The site to be covered on this SpoVT-AbrB domain-containing protein, from the DPANN group, mixes greasy side chains with polar groups along its strands and loops. A binder has to bury the first without stranding the second, since a polar group that loses its water needs a new hydrogen-bond partner. The binder here is a nanobody. All structures and binding effects below come from a model, with nothing tested at the bench.

Target sequence: MSYESLESLECLLAISDDKGRVVIPSNIRKPLDIVSGSFVELTYLKVENRNEQAQLLPLKESNHLDTQGRFQTSSNTRKYLGLKKGAYFVAVVKKYV

Starting nanobody: QVQLQESGGGLVQPGGSLRLSCSASGSITHLIGAGWYRQALGKQRELVANIANLLPPVYIDSVKGRFTISRDNAKNMVYLQMNSLKPEDTAVYFCNAQAIPEEDPPGEADYWGQGTQVTVSS

Modelled complex:
Amino acid sequence: MSYESLESLECLLAISDDKGRVVIPSNIRKPLDIVSGSFVELTYLKVENRNEQAQLLPLKESNHLDTQGRFQTSSNTRKYLGLKKGAYFVAVVKKYV
Amino acid sequence: QVQLQESGGGLVQPGGSLRLSCSASGSITHLIGAGWYRQALGKQRELVANIANLLPPVYIDSVKGRFTISRDNAKNMVYLQMNSLKPEDTAVYFCNAQAIPEEDPPGEADYWGQGTQVTVSS
Repeated sequence: MSYESLESLECLLAISDDKGRVVIPSNIRKPLDIVSGSFVELTYLKVENRNEQAQLLPLKESNHLDTQGRFQTSSNTRKYLGLKKGAYFVAVVKKYV
Repeated sequence: QVQLQESGGGLVQPGGSLRLSCSASGSITHLIGAGWYRQALGKQRELVANIANLLPPVYIDSVKGRFTISRDNAKNMVYLQMNSLKPEDTAVYFCNAQAIPEEDPPGEADYWGQGTQVTVSS
């Protein structure tokens, strides 16, 4: 009855540490019914410094969230997208069924 | 520094309508995404609706068909049209916005308003 969840959510995320992990905040995890260990897919969008026009990239990554709710991005993805610690990016977050 | 201010809350009878507005001011030129959250007395804040750049707006099931989120980027405004209001919709409604910080290193990217009360009573 009070259960409410979404399939996916387009949101702003950041590379949070030197290992390229991304914290999925609780205000994003709750609507998607995501918990630690959940299998999550990120679909990356191209955003050019405050540009309103966004494009889906043909780049998706899936991974289990760790015990602190973090998503490990691959080094190849970060190199391709130019993402380092502190970088913001936009992605569609989806709980993988 | 970005500031968000909600308006349009109030007291309404069941079945009534309200339109919430959220004004963004300060050092922000573009919103990446925006949303409305609500917090009923004694409960945790929950997402109601979210709008971003690429995908269509999303809504929680309890408000689908009744609420519509929209935005006017030229005016830095976000709206929530609430129709067919029910007592269960009674809550403080908060505007949330996300923008990529202009400064390096990155500062705050997630902004919240102070909230506006919506009360639906018989």

Residues are numbered sequentially along each chain, without an antibody numbering scheme. Every edit is in the nanobody, and each mutant is built on and compared with the best design so far, the incumbent.

## Mutant 1: P101V and P106Y

P101V and P106Y replace two CDR3 prolines that both rest against target Tyr88. Predicted affinity is far lower, and the starting design stays the incumbent. The model cannot place this mutant with confidence, so there are no new contacts to read. Proline restricts the backbone, and losing one or both may disturb the loop's shape.

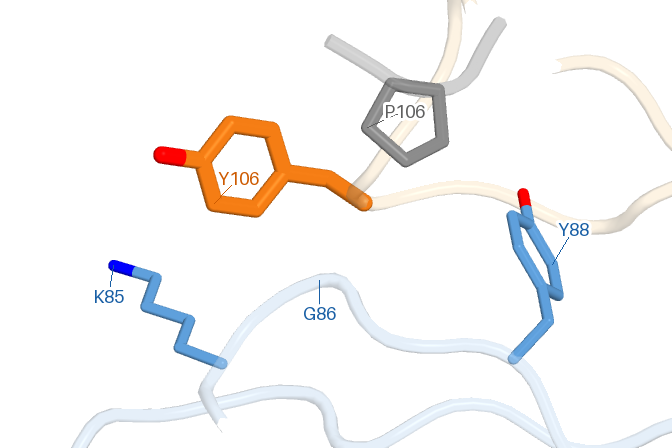
P106Y laid onto the starting pose near target Lys85, Gly86 and Tyr88, with the old side chain gray, the new one orange and the target blue. The close-ups each come from a single predicted structure, whose polar contacts are dashed; only those that persist from model to model count as bonds in the text.

## Mutant 2: A109I

A109I enlarges a CDR3 alanine that touches target Tyr88. The result is higher predicted affinity, and the edit is kept. Ile109 holds on to Tyr88 and also reaches target Leu12 and Leu13, probably covering hydrophobic surface that a lone methyl group cannot.

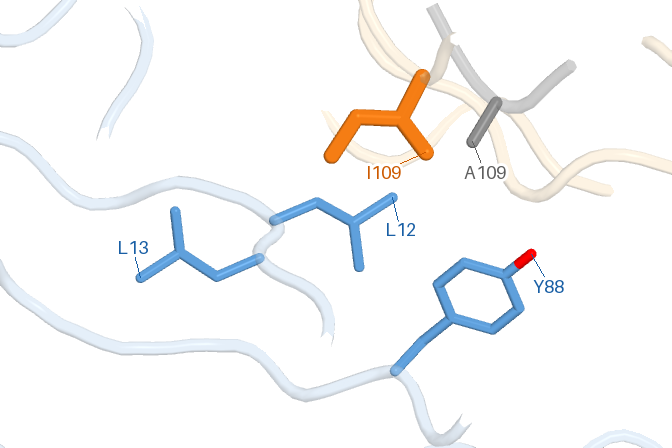
A109I with target Leu12, Leu13 and Tyr88.

## Mutant 3: D110H

Next door, D110H replaces an aspartate that hydrogen-bonds to target Asn27. Predicted affinity is higher again, making this the incumbent. His110 still bonds to Asn27, adds a hydrogen bond to the target's Leu12 backbone, and lies against target Pro25 and Ile28. Imidazole likely suits this mixed spot because it offers both polar nitrogens and a flat face for packing.

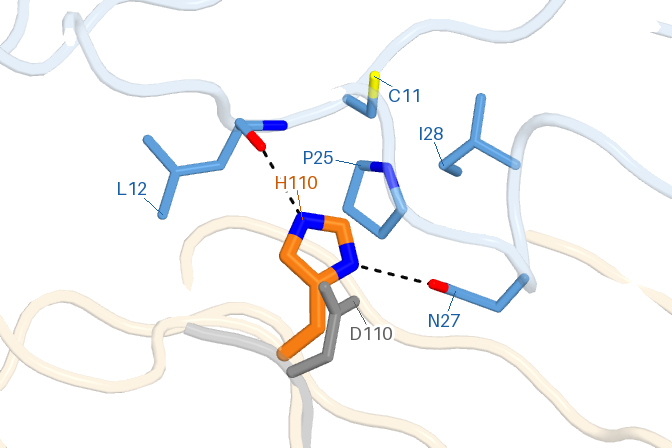
D110H with target Cys11, Leu12, Pro25, Asn27 and Ile28.

## Mutant 4: E108P and H110D

E108P changes a CDR3 glutamate with no stable target contact, while H110D removes the histidine linking target Leu12, Pro25, Asn27 and Ile28. This mutant has lower predicted affinity and is dropped. Pro108 finds no lasting partner, Asp110 only grazes Pro25 and Asn27, and nanobody Asn96 loses its hydrogen bond to Asn27. Mutant 3 makes the lost histidine the likely cause, though the proline could contribute.

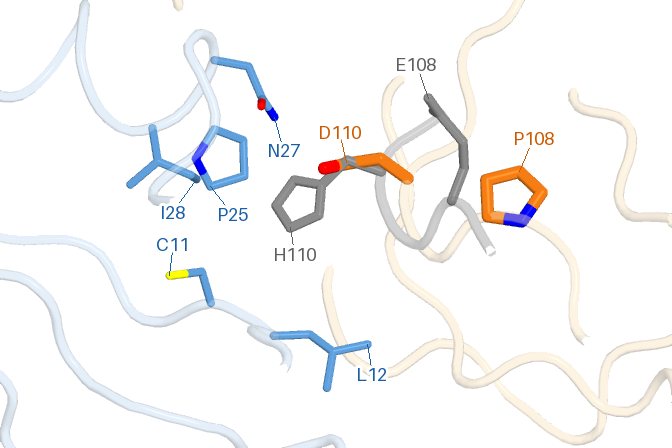
H110D and E108P with target Leu12, Pro25, Asn27 and Ile28.

## Mutant 5: I100L

I100L swaps in an isomer for the CDR3 isoleucine that contacts target Leu12 and Tyr88. Predicted affinity comes out lower, so Ile100 stays. Leucine touches the same residues, and the contacts do not explain the loss. Isoleucine's branch close to the backbone may simply fit better.

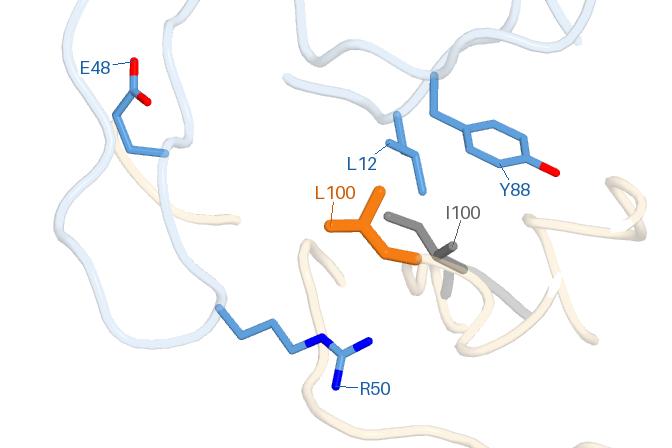
I100L with target Leu12, Glu48, Arg50 and Tyr88.

## Mutant 6: P101R

P101R puts a long, charged side chain in place of a proline that, in the incumbent, only brushes target Arg50 and Tyr88. Predicted affinity is much lower, and the edit is discarded. No reliable binding mode emerges. Since both mutants lacking Pro101 behave this way, its job may be to shape CDR3 more than to touch the target.

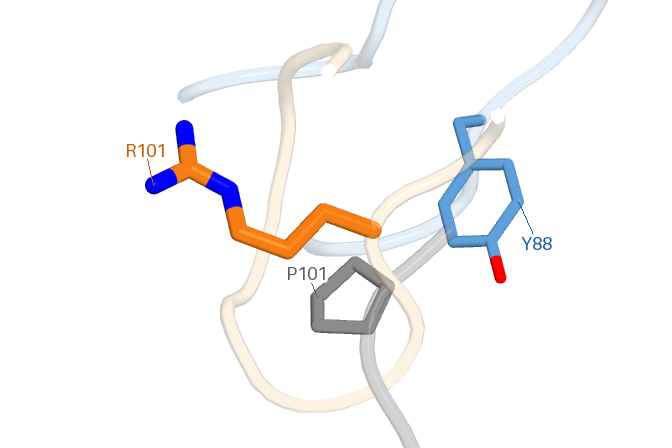
P101R beside target Tyr88.

## Mutant 7: I32K and H110L

I32K replaces a CDR1 isoleucine lying against target Leu12, and H110L replaces the histidine bonded to target Asn27 and the Leu12 backbone. The pair gives far lower predicted affinity and is not kept. The docking is too uncertain to yield contacts. Lysine brings charge to a greasy patch and leucine has no side-chain hydrogen bonds to offer, so either could be responsible.

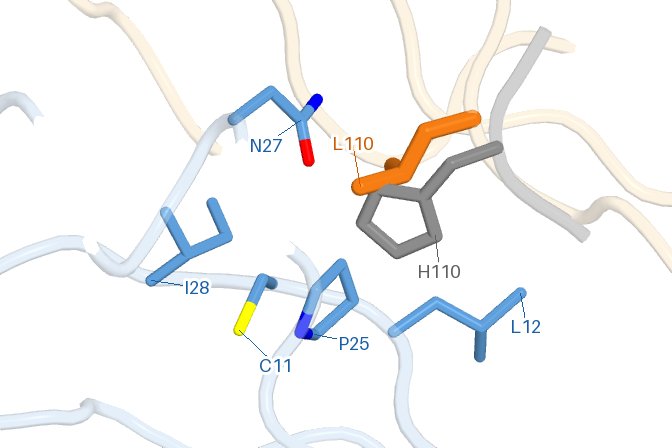
H110L with target Cys11, Leu12, Pro25, Asn27 and Ile28.

## Mutant 8: N53L and V58W

In CDR2, N53L changes an asparagine whose backbone bonds to target Glu10, and V58W changes a valine touching target Leu6 and Leu9. Predicted affinity is higher, and both edits carry forward.

Leu53 keeps the backbone bond and adds contact with target Val47 and Ala54. Trp58 meets target Tyr3 and Leu6 and hydrogen-bonds to Ser5. Nanobody Leu47 now engages Tyr3 too, while nanobody Asp61 loses its backbone bond to target Glu4. Extra buried nonpolar surface plausibly explains the gain, but the credit cannot be divided.

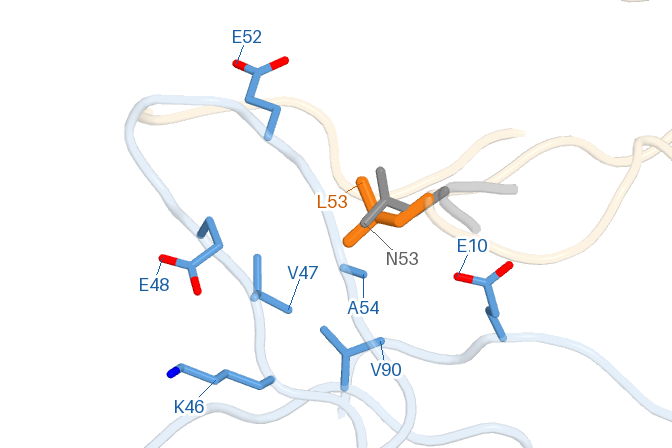
N53L with target Glu10, Val47, Ala54 and Val90.

## Mutant 9: I109T

I109T puts a smaller, more polar residue where isoleucine touches target Leu12, Leu13 and Tyr88. Predicted affinity is essentially unchanged, and the incumbent stands. Thr109 gives up Leu13 but keeps Leu12 and Tyr88, which suggests that reaching Leu12 is the more useful part of improving on alanine.

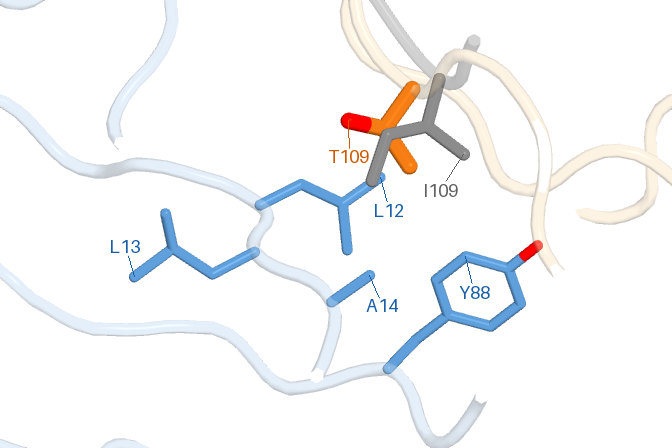
I109T with target Leu12, Leu13, Ala14 and Tyr88.

## Mutant 10: I32V and I109Y

I32V trims the residue touching target Leu12 and Val90, while I109Y enlarges the one on target Leu12, Leu13 and Tyr88. Together they leave predicted affinity about level, so neither is adopted. Both retain their partners, with Val32 adding target Asn51 and Tyr109 adding target Ala14. Unless the effects cancel, both positions seem to tolerate a change in size.

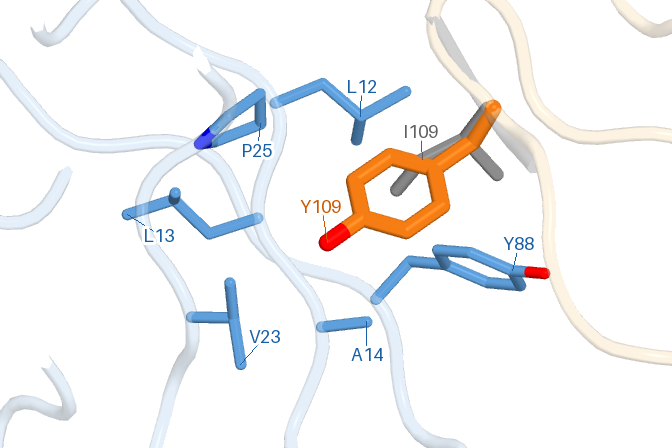
I109Y with target Leu12, Leu13, Ala14 and Tyr88.

## Mutant 11: I32Y and N50Y

I32Y replaces the isoleucine on target Leu12 and Val90, and N50Y replaces a CDR2 asparagine touching target Leu9. With both tyrosines, predicted affinity is higher, and this mutant becomes the incumbent.

Tyr32 keeps the old contacts and adds target Asn51, which nanobody His30 and Leu31 now engage as well. Tyr50 spans target Leu9 and Ile28 and hydrogen-bonds to the Glu10 backbone. A ring tipped with a hydroxyl seems well suited to greasy surface beside exposed backbone, though this mutant cannot separate the two edits.

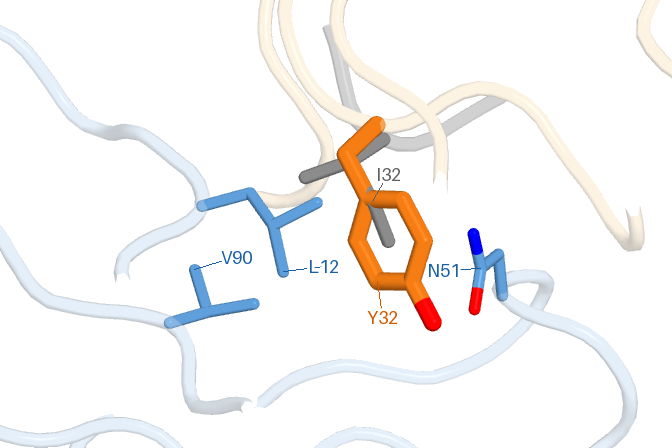
I32Y with target Leu12, Asn51 and Val90.

## Mutant 12: H30G

H30G removes a CDR1 side chain from a residue that hydrogen-bonds to target Arg50 and touches Asn51. Predicted affinity hardly moves, and His30 remains. Gly30 makes only glancing contact with Asn51, so the histidine's interactions with this loop appear to be worth little, perhaps because water can replace them.

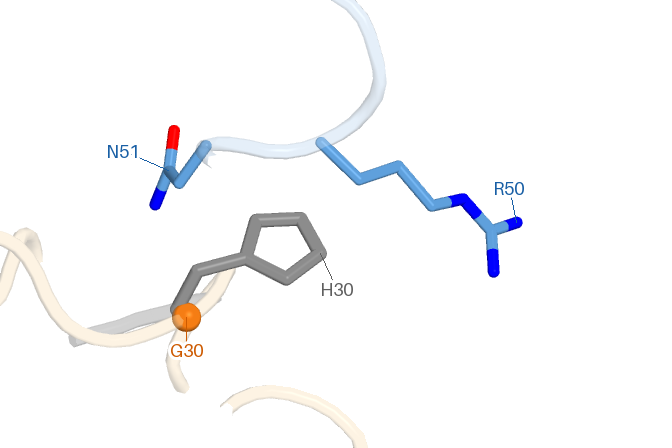
H30G with target Arg50 and Asn51.

## Mutant 13: Y50L

Y50L replaces the tyrosine that covers target Leu9 and Ile28 and bonds to the Glu10 backbone. Here predicted affinity is far lower, so Tyr50 stays. Leu50 reaches only Leu9, and nanobody Leu47 loses its own contact with that residue. Hydrophobicity alone is apparently not enough: tyrosine's reach, its hydroxyl or both seem to matter.

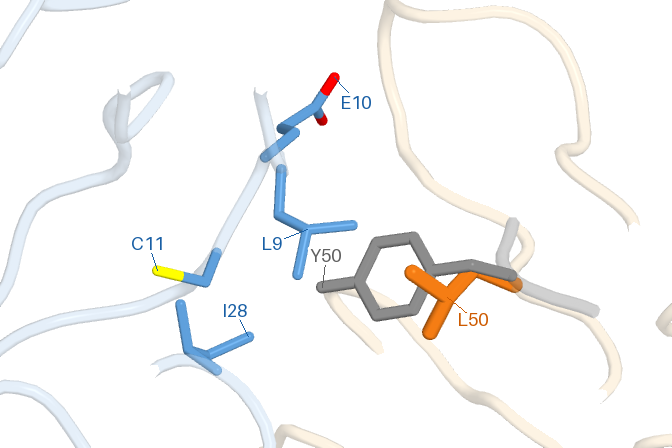
Y50L with target Leu9, Glu10, Cys11 and Ile28.

## Mutant 14: L31T and P106S

L31T changes a CDR1 residue whose backbone bonds to target Asn51, and P106S changes a proline resting on target Tyr88. There is no clear change in predicted affinity, and the incumbent is retained. Thr31 keeps the backbone bond, while Ser106 has no persistent contact. Pro106 therefore looks dispensable, which points toward P101V or the bulky tyrosine as the trouble in mutant 1.

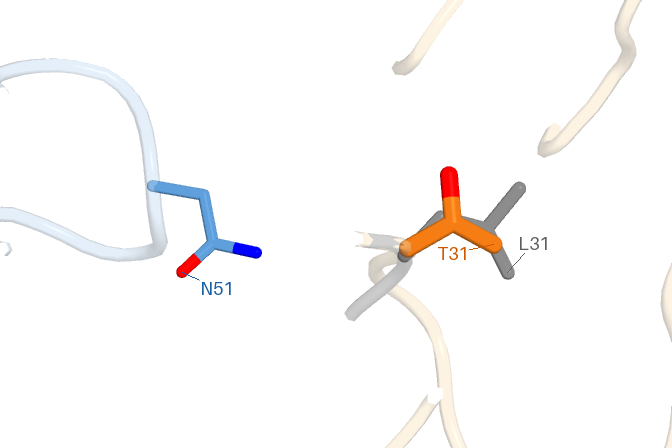
L31T beside target Asn51.

## Mutant 15: L54A

L54A shortens a CDR2 leucine that touches target Leu45, Ala54, Gln55 and Leu56 and bonds through its backbone to Glu10. Predicted affinity is about the same, and the edit is not adopted. The alanine keeps only the backbone bond and contact with target Ala54, which nanobody Leu53 now touches too. The main chain may matter more here than the side chain.

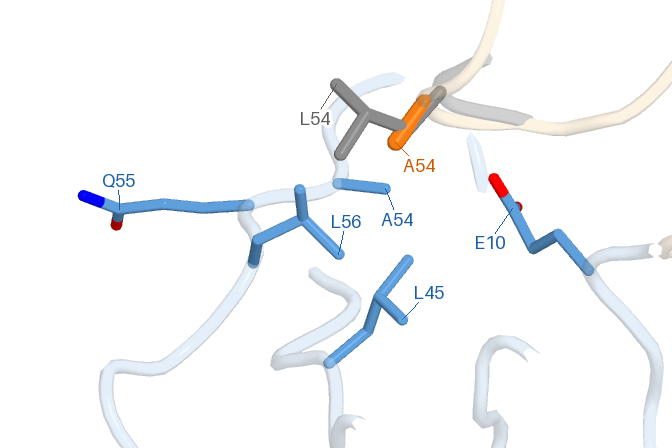
L54A with target Glu10, Leu45, Ala54, Gln55 and Leu56.

## Mutant 16: L54I and L55Q

L54I alters that same leucine, and L55Q alters its neighbour, which touches target Glu10 and Val92; both backbones bond to Glu10. Predicted affinity holds steady, leaving the incumbent in place. Ile54 reproduces leucine's contacts. Gln55 trades Val92 for hydrogen bonds to the target backbone at Ser8 and Glu10, seemingly an even exchange. Both original backbone bonds survive.

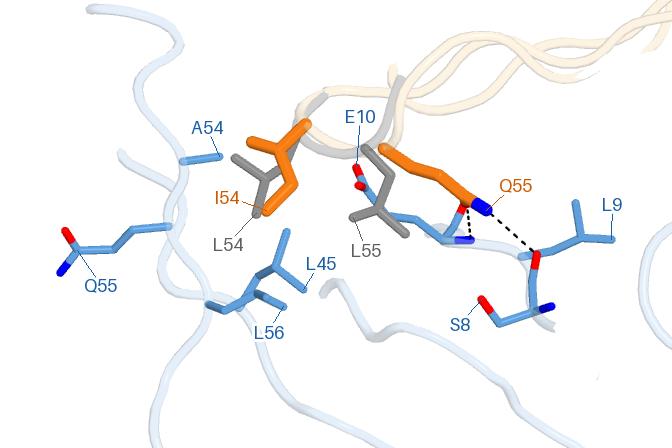
L54I and L55Q with target Ser8, Glu10, Leu45, Ala54 and Leu56.

## Mutant 17: Y32H and W58M

Y32H replaces the tyrosine on target Leu12, Asn51 and Val90, and W58M replaces the tryptophan engaging target Tyr3, Ser5 and Leu6. The outcome is lower predicted affinity, and both are rejected.

His32 loses Asn51 but gains target Cys11 and a hydrogen bond to Glu10. Met58 touches target Leu6 and Ser8, without Tyr3 or the Ser5 hydrogen bonds, and nanobody Leu47 loses its backbone bond to Tyr3. A looser hold on the target's N-terminus is a plausible cause, although Y32H may share the blame.

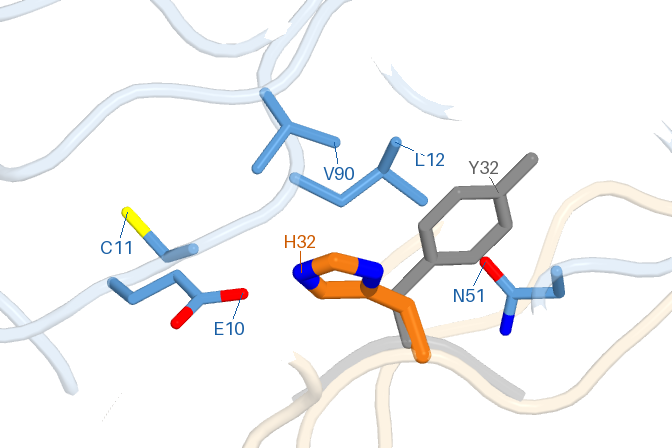
Y32H with target Glu10, Cys11, Leu12, Asn51 and Val90.

## Mutant 18: L31I

L31I changes the CDR1 leucine whose backbone bonds to target Asn51. Predicted affinity is much the same, so Leu31 stays. Ile31 makes no steady contact at all, suggesting that even the backbone bond contributes little.

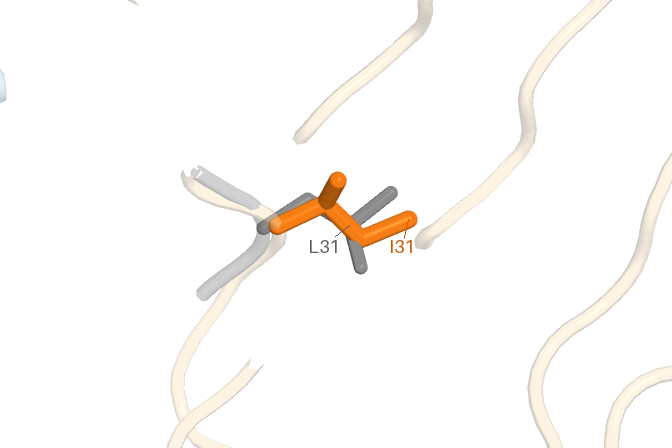
L31I, with no target residue close enough to be drawn.

## What this target wants

The best design is mutant 11, carrying I32Y, N50Y, N53L, V58W, A109I and D110H. Its predicted affinity is far higher than the starting design's, and its interface is modelled with confidence.

Final nanobody: QVQLQESGGGLVQPGGSLRLSCSASGSITHLYGAGWYRQALGKQRELVAYIALLLPPWYIDSVKGRFTISRDNAKNMVYLQMNSLKPEDTAVYFCNAQAIPEEDPPGEIHYWGQGTQVTVSS

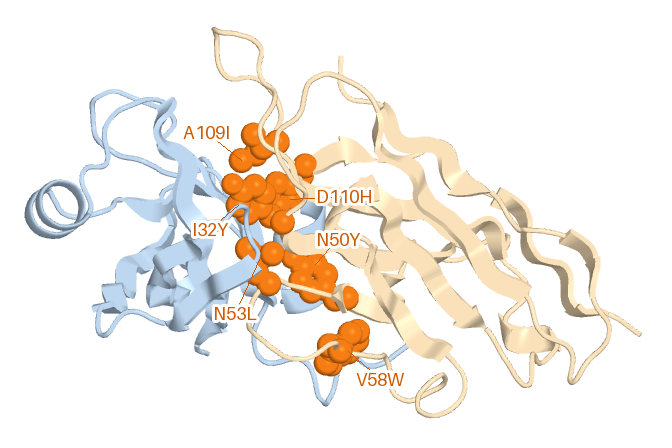
The final complex, with the target pale blue, the nanobody pale orange and the side chains that differ from the start as orange spheres.

The predictions favor side chains that pack and hydrogen-bond at once along the target's Leu9 to Leu13 stretch. The clearest cases are nanobody Tyr50, between target Leu9, Glu10 and Ile28, and nanobody His110, bridging the target's Leu12 backbone and Asn27. Around target Leu12 and Tyr88, they favor isoleucine at nanobody position 100 and something larger than alanine at 109. Nanobody Leu53, Trp58 and Tyr32 are also favored, though they are only tested in paired edits.

The backbone of nanobody positions 53 to 55 bonds to target Glu10 and looks worth preserving, while the side chains at 30, 31, 54, 55 and 106 allow some latitude. The predictions argue against replacing Pro101, putting leucine at 50 or 100, returning to aspartate at 110, or combining lysine at 32 with leucine at 110.